Q: What are we starting from?

A: The target is the DNA-binding response regulator MtrA from an Anaerolineae bacterium, possibly just one domain of it: MSNLTKVLLVDDDPSTRHLFEAVLEYHNIQLMIAGSESEAVECLKETSPDIIVLDIVLPGKDGYKVLKTLRATPQCQCPVIATTAYYTLDSLPEFVQRGFDGYLLKPIHPENLVQYLEGVVGG

The starting binder is a 125-residue nanobody: QVQLVESGGGSVQAGGSLRLSCAASGKTSSIFIIGWFRQAPGKEREGVAALFISIDYPYYADSVKGRFTVSLDNAKNTVYLQMNSLKPEDTALYYCAAATNPFVLRFEEKYMKYWGQGTQVTVSA

Predicted structure:
Amino acid sequence: MSNLTKVLLVDDDPSTRHLFEAVLEYHNIQLMIAGSESEAVECLKETSPDIIVLDIVLPGKDGYKVLKTLRATPQCQCPVIATTAYYTLDSLPEFVQRGFDGYLLKPIHPENLVQYLEGVVGG
Amino acid sequence: QVQLVESGGGSVQAGGSLRLSCAASGKTSSIFIIGWFRQAPGKEREGVAALFISIDYPYYADSVKGRFTVSLDNAKNTVYLQMNSLKPEDTALYYCAAATNPFVLRFEEKYMKYWGQGTQVTVSA
């Protein structure tokens, strides 16, 4: 059993937020939600999540630059997962180069979400 | 379901070269990452080089960049590690390992599902 108890979702999409809220509540997993880089950094001041799920298409910000900011934050010693609706096979080399630990494609299927996150946290 | 068999290890003097092979058999279509770990005596096992197969992207540890090259022969389901400019600190038992989780983008021991038995590489001064 993995040590997945706290998730930070950095995503401004209401459908993704509602899905994470419903699924993680059902599994008794704490969810913190940020809609921007600044909100994500503020969440990290309060707690250290077990995993961060980052939408690389955020309003006004390059998701890869947001990753760099999160990695520079002392509280972010956990895996960071890229998520996006705009995925091609060419995107994966960049995810690896930039230091993402994994990825999830939108639309995210609720029945698989916790299993995927646990796989990244625990292996 | 997947078997990994290493070969090509041996002894060589510093500055020399070796090529390791890892033949994969069984349900090889399930492999998304395949590569090489090594373990020197008294040390933890560490990742050396790997290939993210679906995206044809190589990974190298900093200690081997520019000296080692990983490649895949799809027809033979065999991954190779070409090791050049070998140093005594490269002496280790080298293991082939493979991961089957398509959503993981790290080459780390905890994500590997299949392991070979290892092949010894010894580099003398």

Q: Where do they meet?

A: The site spans the target's L89–Q97 helix, its G99–G102 loop, strand residue Y103 and the C-terminal stretch from Y116 to G123. The binder's CDR2 faces the first of these, and CDR3 reaches across the rest. Numbering runs sequentially along each chain, without an antibody scheme. All structures and effects here are computed, not measured, with each mutant's predicted interface compared against that of the parent, the best design so far.

Q: Which way does N101D/F103L/K110V move binding?

A: Sharply downward, in the prediction. In the parent's CDR3, N101 grazes target G119, F103 rests against target Y103 and Y116 while pairing backbones with that Y103, and K110 hydrogen-bonds to the backbone of target V121. The mutant gives up an aromatic ring and a hydrogen-bond donor, but it cannot be placed reliably, so no single change can be blamed.

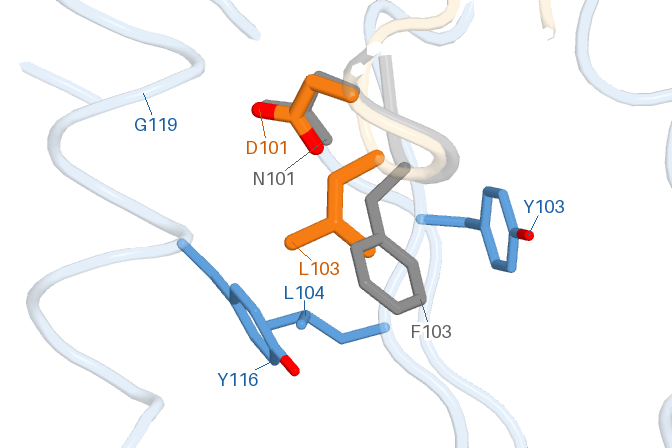
F103L and N101D laid onto the parent's pose near target Y103, Y116 and G119, with old side chains gray, new ones orange and target residues blue. Throughout, dashed lines are the polar contacts of just the one model drawn; only those that persist from model to model count as bonds in the text.

Q: How does F52Y/V104P/L105K compare with the parent?

A: It is predicted to underperform badly, with no dependable docking. The binder's F52 normally touches target V96, while L105 nestles among target F95, V96, G102 and Y103 and bonds backbone to backbone with D101. Lysine would bring charge into that greasy patch, and proline at neighbouring 104 could distort the backbone pairing.

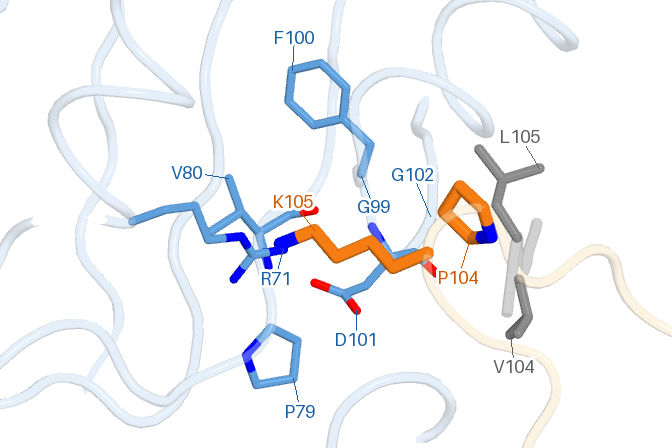
L105K and V104P laid onto the parent's pose, near target R71 and G99 through G102.

Q: Does I55F/P58T/F103Y leave affinity intact?

A: Predicted affinity actually increases, and this becomes the parent. In CDR2, F55 keeps isoleucine's contacts with target L92 and P93 and also reaches V96. T58, like the proline, makes no lasting contact. The binder's new Y103 keeps the old ring's interactions with target Y103 and Y116. Wider hydrophobic coverage at 55 could explain the gain, but the changes come together.

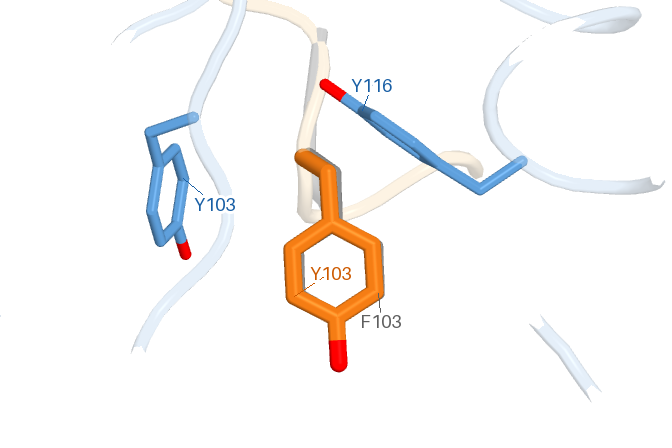
The binder's F103Y beside target Y103 and Y116.

Q: Does A99G/E108A do anything to binding?

A: Yes, it strengthens predicted binding, and both changes carry forward. Neither CDR3 position holds a steady contact before or after, and the binder's P102 even loses its backbone hydrogen bond to target Y103. The contacts don't explain the gain.

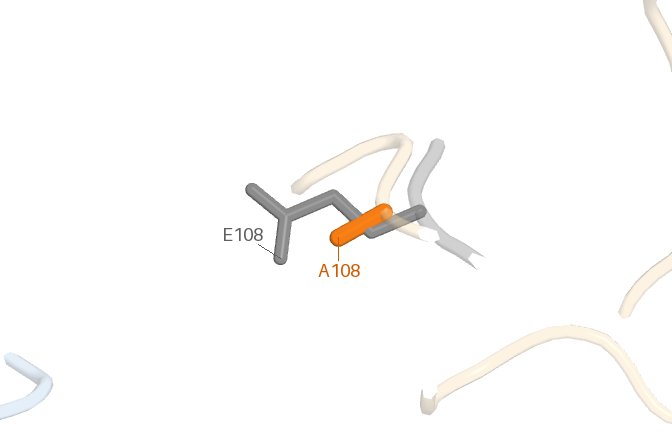
E108A, with no target residue close enough to draw.

Q: In which direction does F52Y/T100E take binding?

A: Neither, as modelled, so the parent stays. Tyrosine at 52 meets target V96 just as phenylalanine does, and binder position 100 stays out of steady contact. The added hydroxyl and charge appear tolerated.

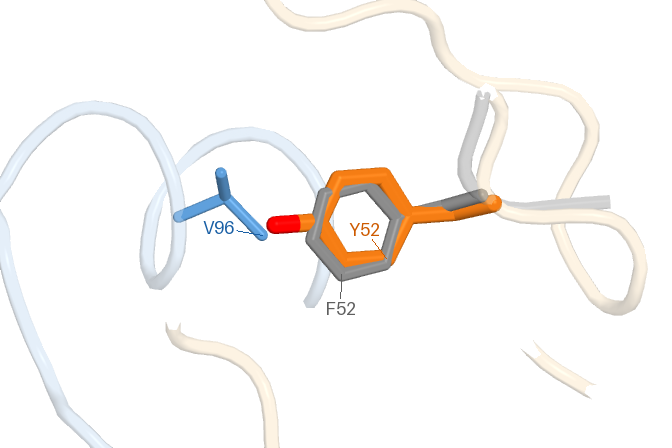
F52Y next to target V96.

Q: How does F52D/Y57W measure up?

A: It is expected to fall far short of the parent. Aspartate at 52 abandons target V96. W57 still covers target P93 and V96 but loses tyrosine's contact and hydrogen bond with Q97. The binder shifts: F55 leaves target P93 and V96, and the backbone pairing between the two Y103 residues breaks. New CDR3 contacts with target Q115, G119 and G123 evidently don't compensate. A charge facing the hydrophobic helix is a plausible cause, as is the bulkier ring.

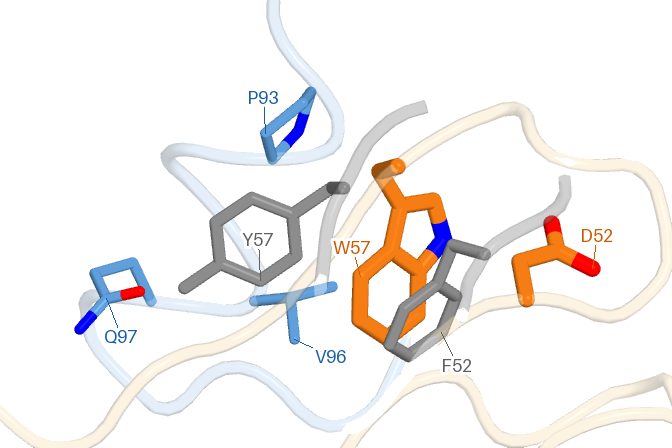
Y57W and F52D against target P93, V96 and Q97.

Q: Is affinity preserved with F52Y/Y111F?

A: No, predicted affinity drops. Y52 still meets target V96. In CDR3, Y111 hydrogen-bonds to the backbone of target V120 and lies against V120 and G123, whereas F111 keeps only G123. Since F52Y appears harmless alongside T100E, the missing hydroxyl at 111 is the likelier cause.

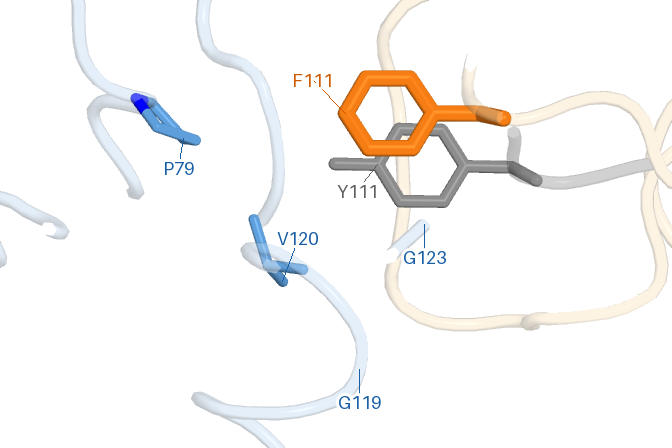
Y111F near target G119, V120 and G123.

Q: Does F52Y/V104I make any difference?

A: Yes, modelled binding strengthens, and this mutant becomes the parent. Position 52 keeps its contact with target V96. The binder's V104 only brushes target D101 and G102, but the longer isoleucine settles against V120, and the binder's R106 gains a backbone-to-backbone hydrogen bond with target D101. Better filling at 104 probably seats the loop more snugly, though Y52 may contribute.

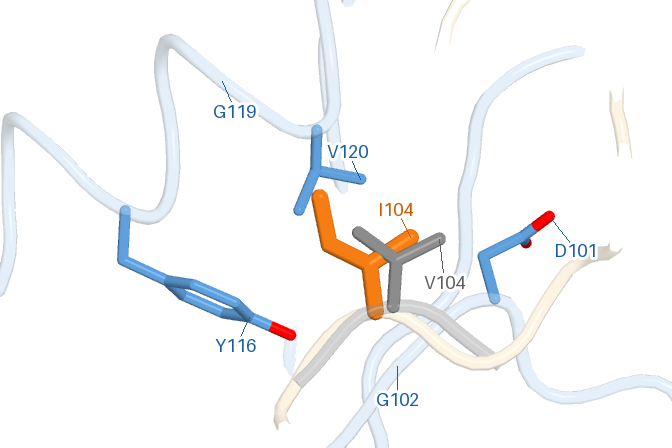
V104I among target D101, G102, Y116 and V120.

Q: Does binding go up or down with D56G/I104V?

A: Down, by the prediction. Valine returns to merely skimming target D101, G102 and V120, which supports the value of isoleucine's extra carbon. Position 56 in CDR2 has no steady contact either way, although glycine could loosen that loop.

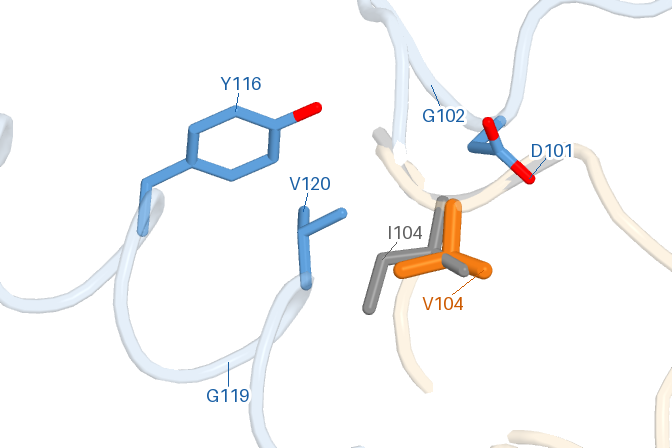
I104V among target D101, G102, Y116 and V120.

Q: Where does Y57H/Y103M/Y111R stand against the parent?

A: Far below it in predicted binding. The smaller H57 keeps target V96 but loses P93 and Q97. The binder's M103 retains the contacts and backbone bonds with target Y103 and Y116. R111 still bonds to target V120 but leaves G123, and neighbouring K110 loses its bond to target V121. Thinner contact at both ends of the interface may add up.

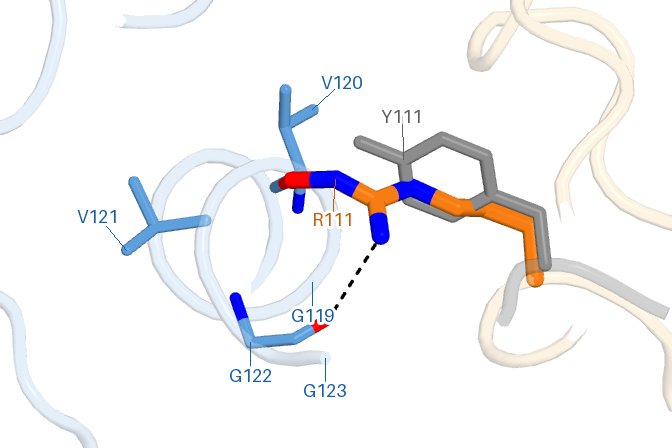
Y111R beside target G119 through G123.

Q: Does affinity survive D56G/I104G/Y111F?

A: No, predicted affinity falls steeply, and no trustworthy arrangement emerges. Glycine at 104 removes the side chain that meets target V120, and F111 lacks the hydroxyl to bond with that residue's backbone. Losing both holds on V120 is a reasonable explanation, with G56 an added unknown.

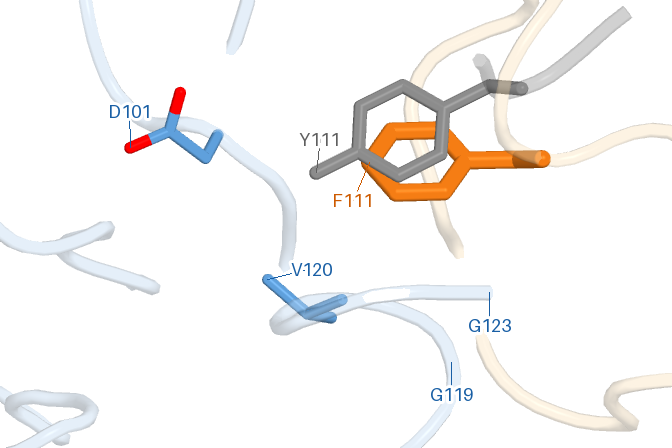
Y111F near target D101, G119, V120 and G123.

Q: Does F55W/N101F/Y111T affect binding at all?

A: Yes, it greatly weakens predicted binding and leaves the placement uncertain. Tryptophan may crowd target L92, P93 and V96, where F55 fits. Phenylalanine adds bulk where the binder's N101 just grazes target Y116, and threonine is probably too short to reach target V120 as Y111 does. These effects can't be separated.

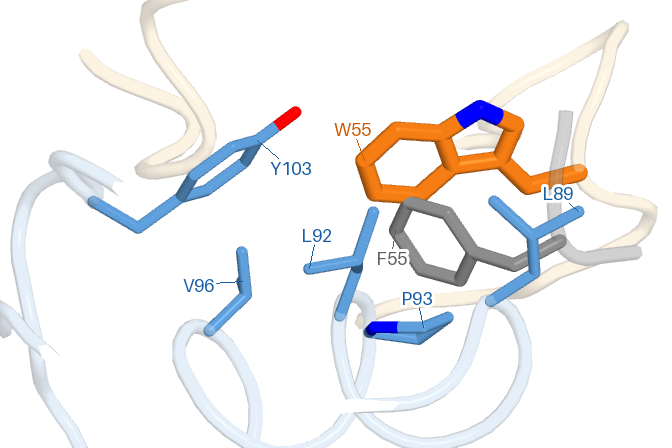
F55W by target L89, L92, P93, V96 and Y103.

Q: Which way does F55I/Y103F shift binding?

A: The prediction stays about level, so the parent is kept. I55 loses target V96 but holds L92 and P93, and the binder's F103 keeps the same interactions with target Y103 and Y116. Both are the starting residues, so neither the ring at 55 nor the hydroxyl at 103 seems essential here, and the earlier gain from I55F/P58T/F103Y remains hard to assign.

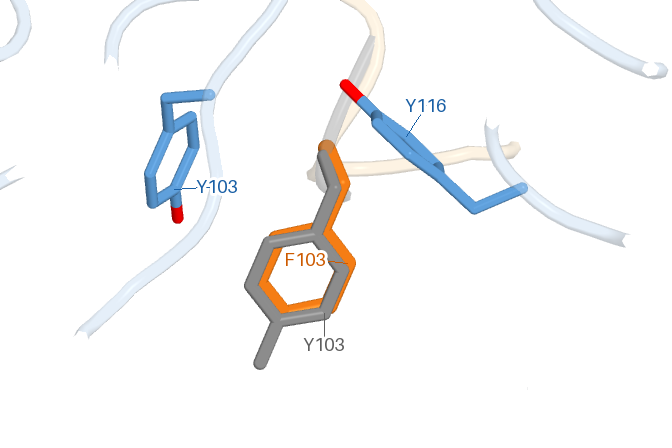
The binder's Y103F beside target Y103 and Y116.

Q: How does Y57P/P102V fare against the parent?

A: It is predicted to do much worse. P57 touches target P93 and V96 but no longer Q97, and proline may reshape CDR2. V102 gains a backbone hydrogen bond to target Y103, and the binder's R106 moves away from the like-charged target R71. Both sound helpful, so the cost may lie in the missing tyrosine or altered loop shapes.

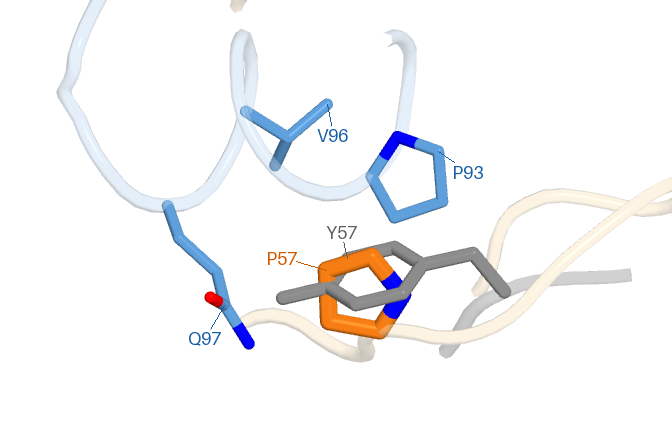
Y57P against target P93, V96 and Q97.

Q: Does Y103F/K110W keep affinity intact?

A: No, computed affinity drops. The binder's F103 again preserves its interactions with target Y103 and Y116. W110 touches target G123, as lysine does, but loses the hydrogen bond to the V121 backbone. That points to position 110, where a flexible, positive side chain suits the exposed carbonyls at a helix's end.

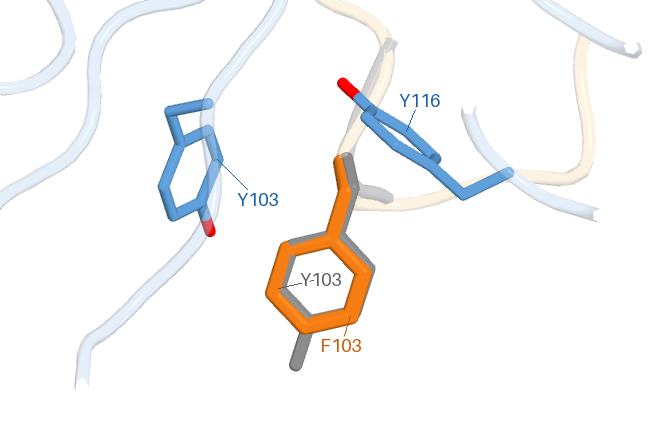
The binder's Y103F with target Y103 and Y116.

Q: Does Y103L/Y111L have any effect?

A: Yes, predicted binding weakens greatly. The binder's L103 keeps its contacts and backbone bonds with target Y103 and Y116. L111 still touches target V120 but loses the hydrogen bond and G123. The binder's K110 also leaves G123, and R106 moves away from target R71. The looser grip on the target's C-terminus is a likely cause, though leucine may also match the aromatic pair less well.

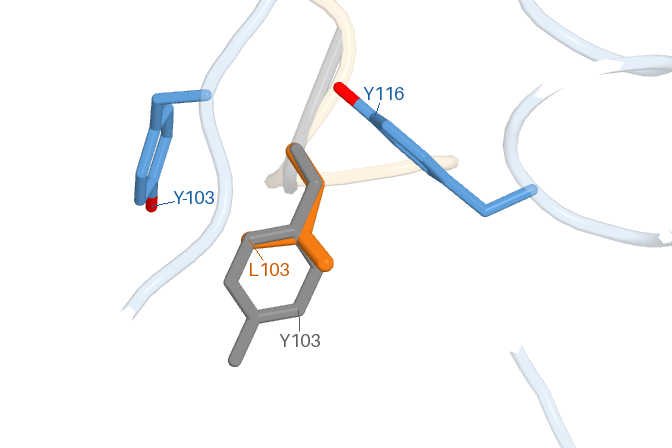
The binder's Y103L beside target Y103 and Y116.

Q: What direction does binding take with Y57L/R106G?

A: Steeply downward in the prediction, with no reliable fit to inspect. In the parent, the binder's R106 forms a salt bridge with target D101 and hydrogen-bonds to the backbones of G99 and D101. Glycine cannot supply the side-chain interactions, while leucine replaces the ring spanning target P93, V96 and Q97. Either loss could matter.

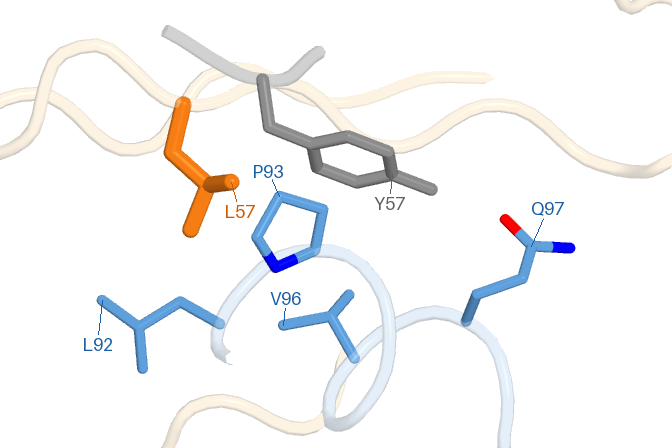
Y57L near target L92, P93, V96 and Q97.

Q: Which design comes out best overall?

A: The one carrying F52Y/I55F/P58T/A99G/F103Y/V104I/E108A, which is predicted to bind far better than the start, with a confidently modelled interface: QVQLVESGGGSVQAGGSLRLSCAASGKTSSIFIIGWFRQAPGKEREGVAALYISFDYTYYADSVKGRFTVSLDNAKNTVYLQMNSLKPEDTALYYCAAGTNPYILRFAEKYMKYWGQGTQVTVSA

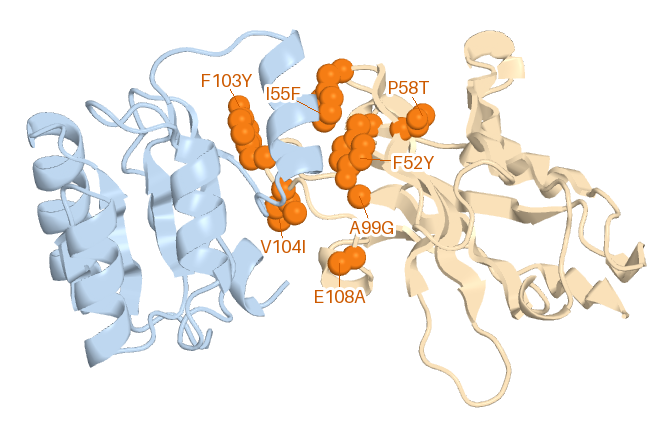
The final complex, with the target pale blue, the binder pale orange and side chains that differ from the start as orange spheres.

Q: What does this target want from a binder?

A: In CDR2, the predictions favor hydrophobic cover for target L92, P93 and V96: phenylalanine or tyrosine at 52, phenylalanine or isoleucine at 55, and tyrosine at 57, which also reaches target Q97.

In CDR3, they favor backbone pairing with target D101 and Y103, supported by an aromatic residue at binder position 103, isoleucine at 104 against target V120, and leucine at 105 beside target F95 and V96. Polar anchors complete the fit: R106 for target D101, and K110 and Y111 for the backbones of target V121 and V120.

They argue against putting charge at 52 or 105, shrinking 104, or replacing Y57, R106, K110 or Y111. Those warnings rest on mutants with several changes, so they are firmest where the pattern repeats, as at 57, 104 and 111.